# Reading a Charged, Greasy Patch: A Minibinder Against a GYD Family Protein

How do you hold a surface that is oily in the middle and charged at the rim? That was the problem here. The target was a bacterial GYD family protein, and the chosen site mixed aliphatic and aromatic side chains with lysines, an arginine and acids, next to a loop whose backbone offered polar groups of its own. A binder had to cover the grease without stranding the charges.

The target chain, possibly one domain of a larger protein: MARYVTLIRLTEQGAKGIKKSTGRARAFREAAGKAGVRVEAQYWTTGGYDGLLVVSAADEKNVLRCLTELAAAGNVHTETLQAFDAREFESIVGKRSSSIRPN

The starting binder, a 78-residue minibinder: SLEEAERELAEELREIQEEAVELVESGASREELEEVAGDALELFYRAKLVSRRKDTPRIRQLIEEAFELFRSIQRIIS

The predicted pose of the binder on its target:
């Protein structure tokens, strides 16, 4: 299971159509679900970004496909980060990988 | 121009403020108030777009005023 945080900035089109953004978000959640992508959280924000998504999928290619379609609609620009919760991150750092030792 | 964009946003904010007052005083429906709240929110996000090009004290004030107008209308609705 791979998890991503997507930071959103509205395009001019997206901002002008903000009244329809909750409908766009519902449509995205539905389309993502059909593609095997779960929308774990979604927010509209103040500050330097305009929104945030948290998504997960078993196959990360499905996330890329969904986010590509979202961007193609022309309402948002996205910046996508792979993310780990505490449990996932402990699994990464708690497993000691072999050290490469110089000869 | 950025100065022209700021002036246009300020004018739109004033128009939305005036419309909101008229709707409240006339006892407008929830739907009418939601529409004008949406207009204030749209202006908020458009002002943020302008601020990303150049962050000025005036654009920051417009951002704050647009969001506050949105919140004030939402309080009346709720």
């Amino acid at each position: 299971m791979a998890r991503y945080v997507t930071l959103i900035r509205l395009t001019e089109q997206g901002a002008k159509g903000i009244k329809k953004s909750t409908g766009r978000a519902r449509a995205f959640r539905e389309a993502a679900g059909k593609a095997g992508v779960r929308v774990e959280a979604q927010y509209w924000t103040t500050g330097g970004y305009d929104g945030l998504l948290v998504v997960s999928a078993a196959d990360e290619k499905n996330v890329l496909r969904c986010l590509t379609e979202l961007a193609a609609a022309g309402n948002v620009h996205t910046e996508t980060l792979q993310a780990f919760d505490a449990r996932e991150f402990e699994s990464i750092v708690g497993k000691r990988s072999s050290s490469i030792r110089p000869n | 121009s950025l100065e022209e964009a700021e002036r246009e946003l300020a004018e739109e904010l004033r128009e939305i403020q005036e419309e909101a007052v008229e709707l409240v005083e006339s006892g407008a429906s929830r739907e009418e108030l939601e529409e004008v709240a949406g207009d204030a929110l749209e202006l908020f996000y458009r002002a943020k777009l302008v601020s990303r090009r150049k962050d000025t004290p005036r654009i920051r004030q417009l951002i704050e005023e647009a969001f506050e107008l949105f919140r004030s209308i939402q309080r009346i609705i709720s």

On the target, L10, I18 and W44 supplied the grease, K16, K19 and R9 the positive charge, and E12 and D50 the negative charge. The loop ran from T45 to Y49. The binder met all this mostly with its second helix, while F67 on the third helix packed against the target's T46.

Every structure here was predicted, and every verdict on binding is a model's judgement of those predicted interfaces; nothing was measured in a laboratory. Each variant was built on the best design so far.

## 1. E35→D + L41→A

Both edits sat on helix 2. E35 paired its charge with the target's K19, and its backbone also hydrogen-bonded to K19. L41 packed against the target's I18.

Binding was predicted to improve greatly over the starting design, so both edits were carried forward. D35 kept the salt bridge and the backbone hydrogen bond, while A41 made only slight contact with I18. Elsewhere, Y45 gained a hydrogen bond to the backbone of T45, and L49 now packed against E12. One inference is that a smaller residue at 41 let the helix settle closer, but the two edits were not separated.

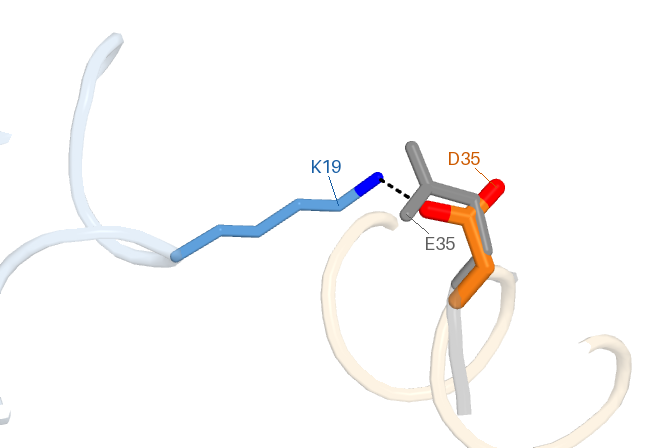
Close-up of E35→D, with the target's K19 drawn; the old side chain is gray, the new one orange and the target blue. The close-ups each come from a single predicted structure, whose polar contacts are dashed; the discussion ignores those that don't recur across predictions.

## 2. L43→V + Y45→F + F67→L

Y45 packed on the target's L10, I18 and D50 and hydrogen-bonded to the backbone of T45. F67, on helix 3, packed on T46. L43 had no steady contact with the target.

A quick pass on this trio: it seemed to help predicted binding, by a plain margin, and became the best design so far. F45 gave up the tyrosine's hydrogen bond but still covered L10, I18 and D50, and added W44. L67 kept its hold on T46, and V43 remained out of contact. A purely hydrophobic ring plausibly suits that greasy pocket, though the gain belongs to the trio.

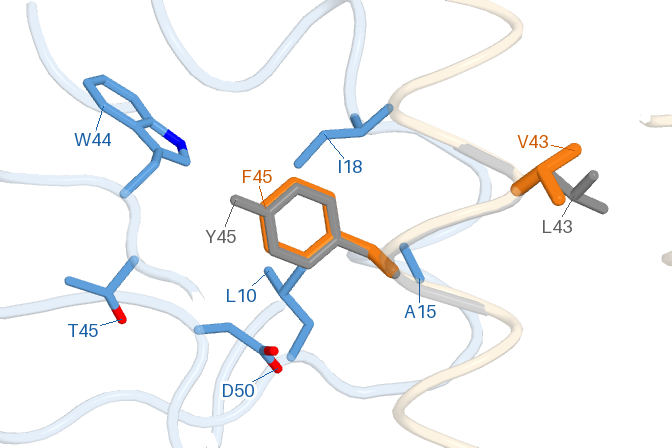
Close-up of Y45→F and L43→V, with the target's L10, A15, I18, W44, T45 and D50 drawn.

## 3. G38→M + R46→Q

G38 lay near the target's I18 and K19, touching them only lightly. R46 packed against A15. The variant put a long, greasy side chain at the first position and a neutral, polar one at the second.

Assuming the binder acquired both edits, its complex with the target was predicted to be far less stable, and the best design so far stayed in place. M38 did pack on I18 and K19, but Q46 had only weak contact with A15 and K16, and D35 lost its backbone hydrogen bond to K19. Perhaps the bulk at 38 disturbed the neighboring contacts; the pairing leaves that open.

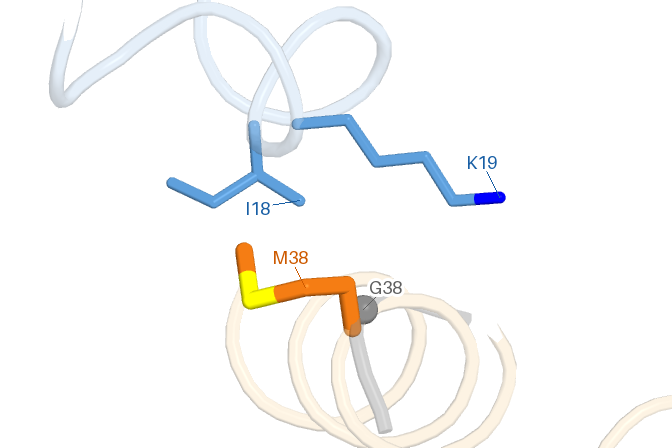
Close-up of G38→M, with the target's I18 and K19 drawn.

## 4. D39→E + F45→G

D39 formed a salt bridge with the target's K19. F45 filled the greasy pocket made by L10, I18 and W44, and also packed on D50. One edit kept the charge on a longer side chain; the other removed a side chain altogether.

With both in place, the binder was predicted to underperform the best design so far by a wide margin, and neither was kept. The model could not settle on a reliable arrangement of the two proteins, so there were no new contacts to interpret. Losing the aromatic ring is the likelier culprit, since glycine has nothing to put in its place, but D39→E may have contributed.

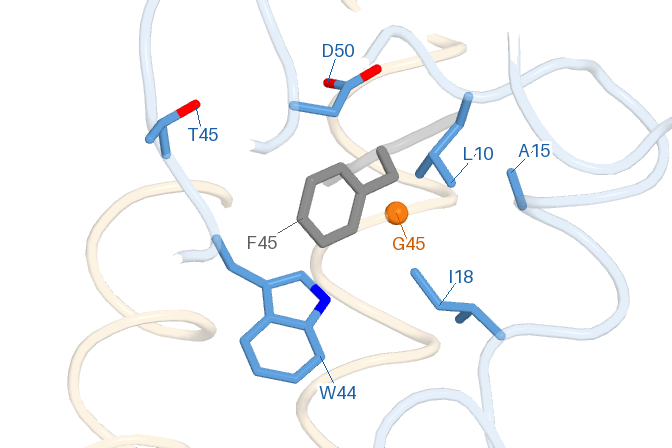
Close-up of F45→G, with the target's L10, A15, I18, W44, T45 and D50 drawn.

## 5. K48→D + L49→T

K48 did two jobs: its side chain hydrogen-bonded to the backbone of T45, G47 and Y49, and its charge paired with the target's D50. L49 packed on T11 and E12.

The predicted change in binding for this pair was a large decrease, and the best design so far was retained. No dependable interface emerged from the model. The charge reversal offers a reasonable explanation: an aspartate at 48 would face D50 with like charge. Threonine is also more polar than leucine, and its share of the loss is unknown.

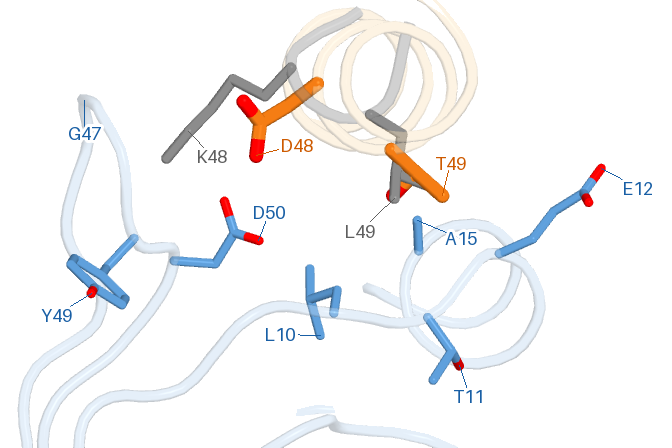
Close-up of K48→D and L49→T, with the target's L10, T11, E12, A15, G47, Y49 and D50 drawn.

## 6. R46→D + L67→V

R46 packed on the target's A15, and L67 reached T46 from helix 3. This variant swapped a long, positive side chain for a short, negative one, and trimmed the leucine to valine.

Here the two edits were examined together, and predicted binding was greatly diminished by them. The design was not carried forward. The placement was too uncertain to read contacts from. Both new side chains are shorter than the old, so lost reach is one possible reason, but nothing shows which edit mattered more.

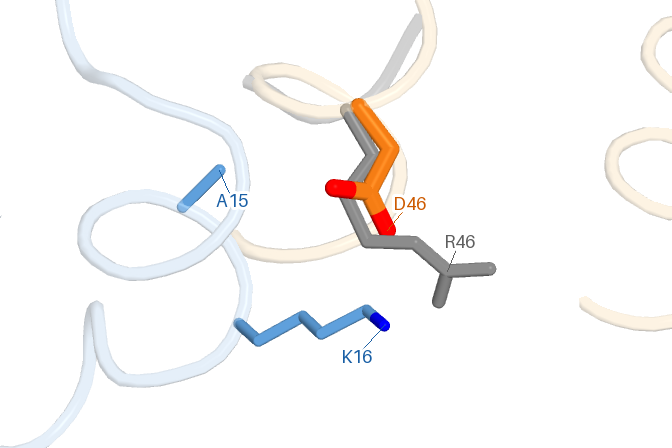
Close-up of R46→D, with the target's A15 and K16 drawn.

## 7. G38→S + E42→Q + K48→L

G38 skimmed I18 and K19. E42 packed on K16 and I18, an acid beside a lysine. K48 still held the loop backbone and paired with D50. This variant added a small hydroxyl and took the charge from the other two positions.

Binding was predicted to deteriorate sharply versus the best design so far, which stayed as it was. Again the model gave no trustworthy pose. Leucine can neither pair with D50 nor hydrogen-bond through its side chain, which probably hurt, but three edits arrived at once.

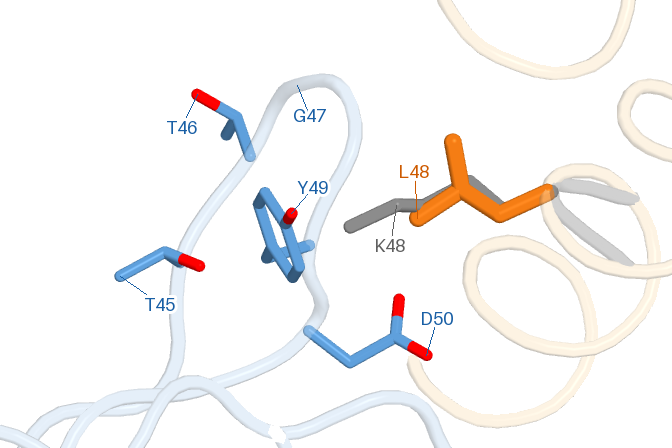
Close-up of K48→L, laid onto the earlier design's pose, with the target's T45, T46, G47, Y49 and D50 drawn.

## 8. I16→T + L49→V

I16, on helix 1, had no steady contact with the target. L49 packed on T11 and E12. Its replacement was smaller but still hydrophobic.

A quick look at this pair suggested a plain gain in predicted binding, and both edits were carried forward. V49 kept T11 and E12 and added L10, while R46 now packed on K16 as well as A15. A compact, greasy residue seems to fit position 49, although I16→T may have helped in some way the contacts don't show.

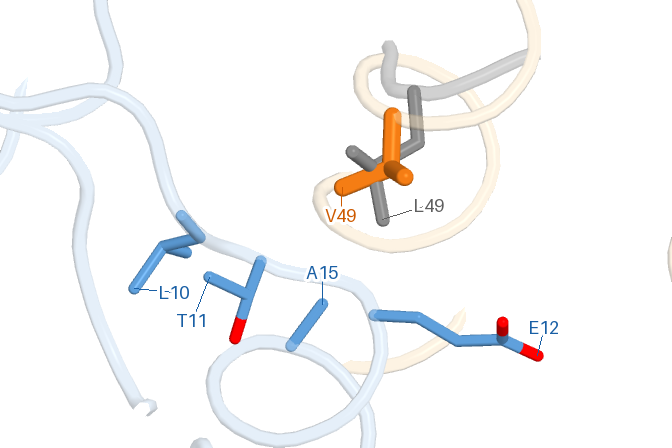
Close-up of L49→V, with the target's L10, T11, E12 and A15 drawn.

## 9. F45→I + K48→A

F45 packed on L10, I18, W44 and D50. K48 held the loop backbone and D50. Isoleucine kept the first position greasy without the ring; alanine cut the second back to a stub.

Assuming the binder took on both edits, the complex was predicted to be far less stable, and the best design so far stood. The predicted pose was not one to rely on. Alanine removed both the charge and the hydrogen bonding at 48, a likely source of trouble; whether isoleucine alone would serve at 45 remains untested.

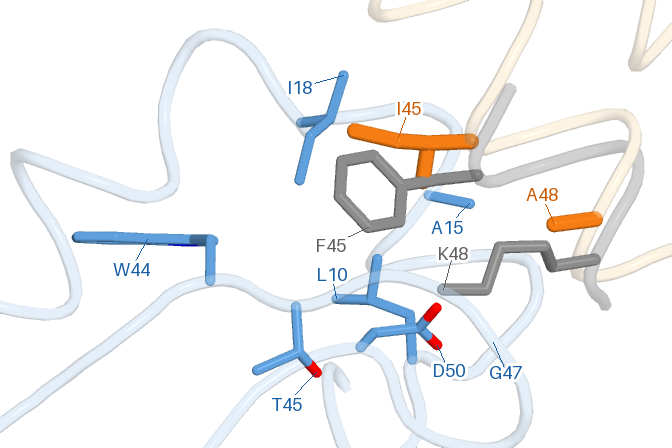
Close-up of F45→I and K48→A, with the target's L10, A15, I18, W44, T45, G47 and D50 drawn.

## 10. D39→H + E42→Y + R52→W

D39 paired with K19, and E42 packed on K16 and I18. R52 formed a salt bridge with D50, hydrogen-bonded through its side chain to the backbone of G48, and packed on R9 despite the like charge. All three charged residues became aromatic ones.

With these edits, the binder was predicted to fall far behind the best design so far, and none was retained. The model found no convincing arrangement. The variant gave up two acids near lysines and an arginine near D50, so lost charge pairing is a fair inference for the set as a whole.

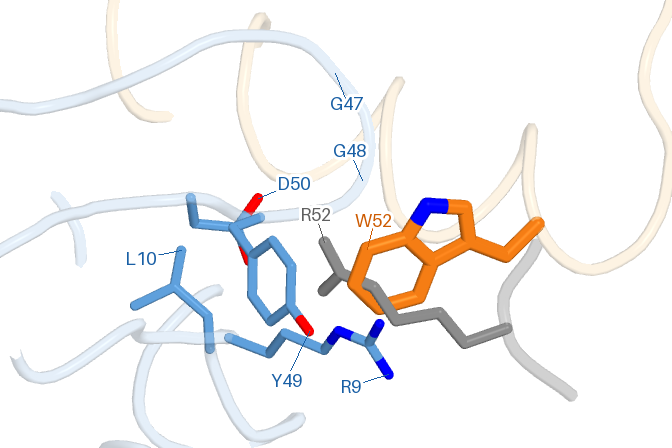
Close-up of R52→W, with the target's R9, L10, G47, G48, Y49 and D50 drawn.

## 11. E42→D + V49→T + R52→G

E42 packed on K16 and I18, V49 on L10, T11 and E12, and R52 held D50 and the backbone of G48. The edits shortened the acid, made the valine more polar and erased the arginine's side chain.

The predicted change in binding was another large decrease, and the best design so far was unchanged. No firm pose came back. Glycine cannot replace the arginine's charge or its side-chain hydrogen bond, which may explain much of the loss, but the other two edits cannot be cleared.

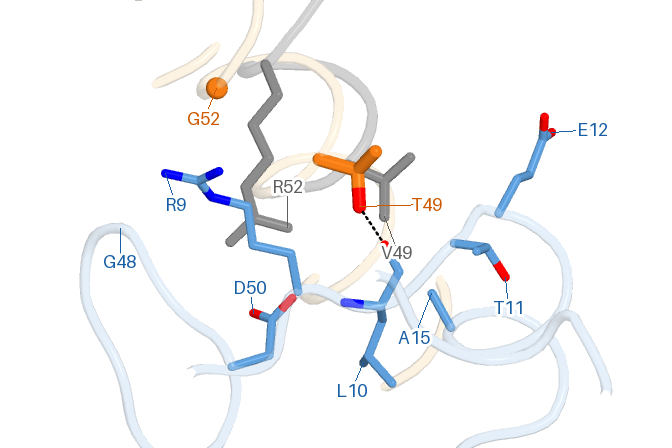
Close-up of R52→G and V49→T, with the target's R9, L10, T11, E12, A15, G48 and D50 drawn.

## 12. G38→I + A41→D + E42→A

G38 and A41 both sat lightly against the target, G38 near I18 and K19, A41 near I18. E42 packed on K16 and I18.

Here the trio was examined together, and predicted binding was greatly diminished by it; nothing was carried forward. This time the interface could be read. I38 packed on K19, D41 lost touch with the target, and A42 only grazed I18 and K19. D35 lost both its links to K19, and R46 lost K16. V49 gained A15, and R53 gained a salt bridge with E12. These gains evidently did not compensate for the weakened hold around K19.

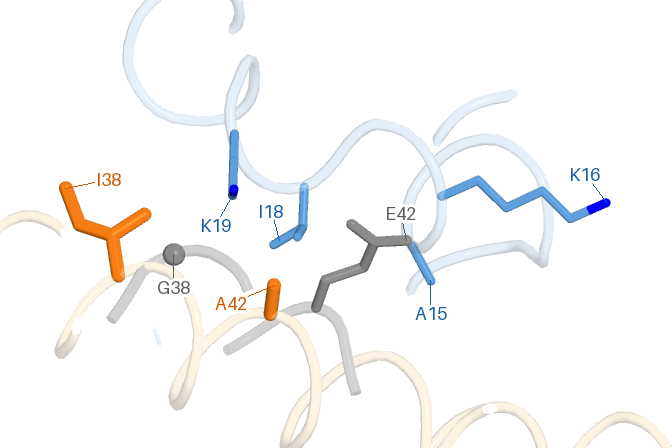
Close-up of E42→A and G38→I, with the target's A15, K16, I18 and K19 drawn.

## 13. F44→S + R46→W

F44 packed on the target's T46, and R46 on A15 and K16. The first edit replaced an aromatic ring with a small polar group; the second replaced a flexible charged chain with a bulky ring.

Binding was predicted to worsen greatly against the best design so far, which was kept. S44 had no steady contact with the target, and W46 packed on K16 but no longer on A15. Serine is probably too small to replace the phenylalanine's packing, though W46 may share the blame.

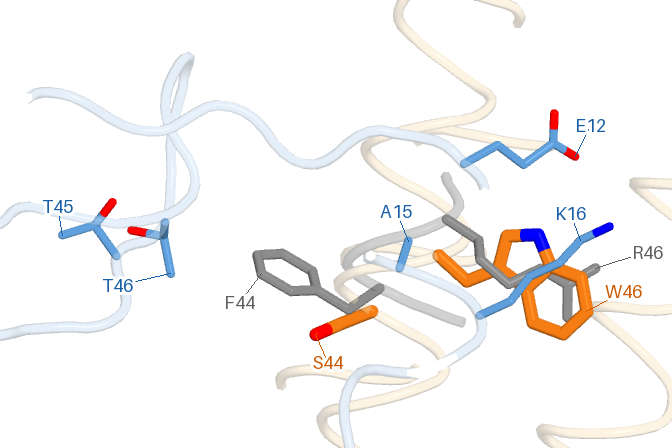
Close-up of R46→W and F44→S, with the target's E12, A15, K16, T45 and T46 drawn.

## 14. E11→V + V21→A

Both residues sat on helix 1, and neither had a steady contact with the target.

On a quick pass, the pair seemed neutral for predicted binding, and the best design so far was left as it was. V11 and A21 also stayed clear of the target. That fits their position away from the interface.

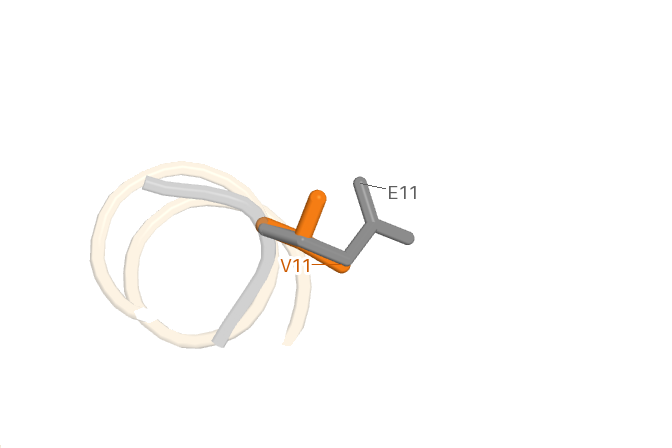
Close-up of E11→V, with no target residue close enough to be drawn.

## 15. E42→F + K48→R + R52→H

E42 packed on K16 and I18; K48 and R52 both paired with D50 and hydrogen-bonded to the loop backbone. K48→R kept the positive charge, while the other edits brought in aromatic rings.

Assuming all three edits, the complex was predicted to be far less stable, and the best design so far held. The model offered no pose worth trusting. Keeping a positive charge at 48 was not enough to rescue this combination, but the contacts cannot say which edit did the damage.

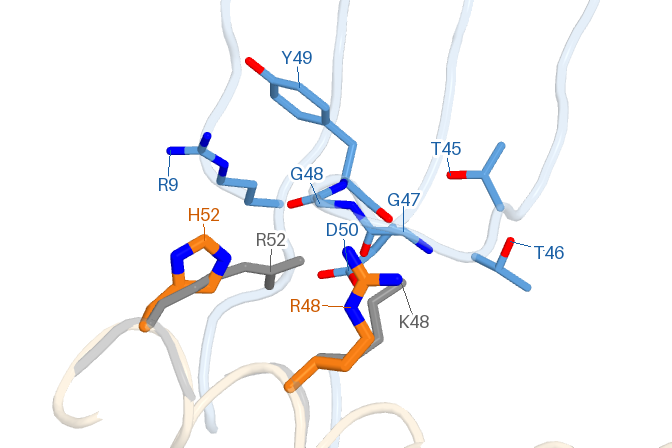
Close-up of R52→H and K48→R, laid onto the earlier design's pose, with the target's R9, T45, T46, G47, G48, Y49 and D50 drawn.

## 16. D39→E + R52→K

D39 held K19 by a salt bridge, and R52 held D50 and the backbone of G48 while packing on R9. Both edits preserved charge and changed only the side chain's size and shape.

With both in place, the binder was predicted to trail the best design so far by a wide margin, and neither was adopted. E39 made only marginal contact with K19. K52 stayed near R9, a like charge, but lost D50 and G48. D35 lost its backbone hydrogen bond to K19, and V49 lost L10. The right charge, it seems, was not sufficient without the right shape.

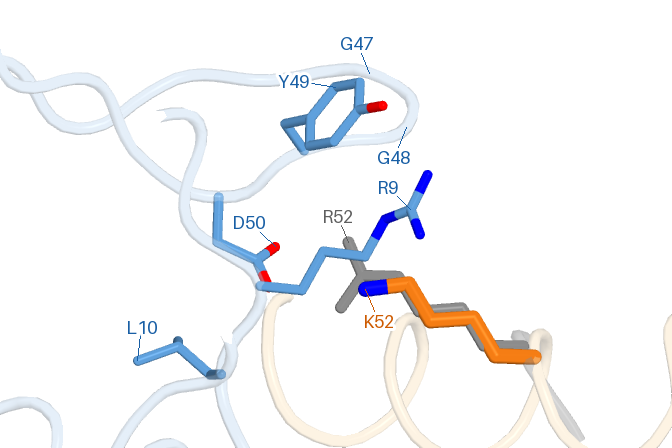
Close-up of R52→K, with the target's R9, L10, G47, G48, Y49 and D50 drawn.

## The design that stood at the end

The best design overall was the one reached with I16→T + L49→V. It also carried E35→D, L41→A, L43→V, Y45→F and F67→L, and was predicted to bind far better than the start.

The final binder: SLEEAERELAEELRETQEEAVELVESGASREELEDVAGDAAEVFFRAKVVSRRKDTPRIRQLIEEALELFRSIQRIIS

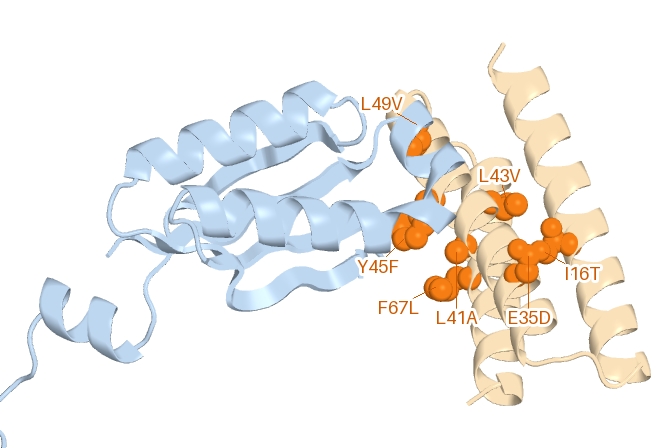
The whole final complex, with the target pale blue, the binder pale orange and the side chains that differ from the start shown as orange spheres.

## What this target wants from a binder

The predictions favor a second helix that matches the site's charges at its edges and its grease in the middle. For K19, they favor aspartate at 35 and 39; glutamate at 39 failed twice, each time beside another edit. At 42, glutamate packed on K16 and I18, and none of its five replacements, aspartate included, appeared in a successful variant.

At 45, phenylalanine suits L10, I18 and W44, and at 49 a small hydrophobic valine suits L10 and T11. Threonine at 49 appeared only in losing combinations. Phenylalanine at 44 and leucine at 67 both cover T46.

Near D50 and the loop backbone, the predictions favor lysine at 48 and arginine at 52. Even swaps that kept the charge, K48→R and R52→K, came with large losses, though never alone. Arginine at 46 is also worth keeping. Position 38 is best left as glycine and 41 as alanine, since bulk at 38 and charge at 41 appeared only in failures.

Most of these edits were tested in company, so each lesson is a lean, not a proof. The safest reading is to avoid removing or reversing charge beside K19 and D50, and to avoid putting polar or missing side chains where the target is greasy.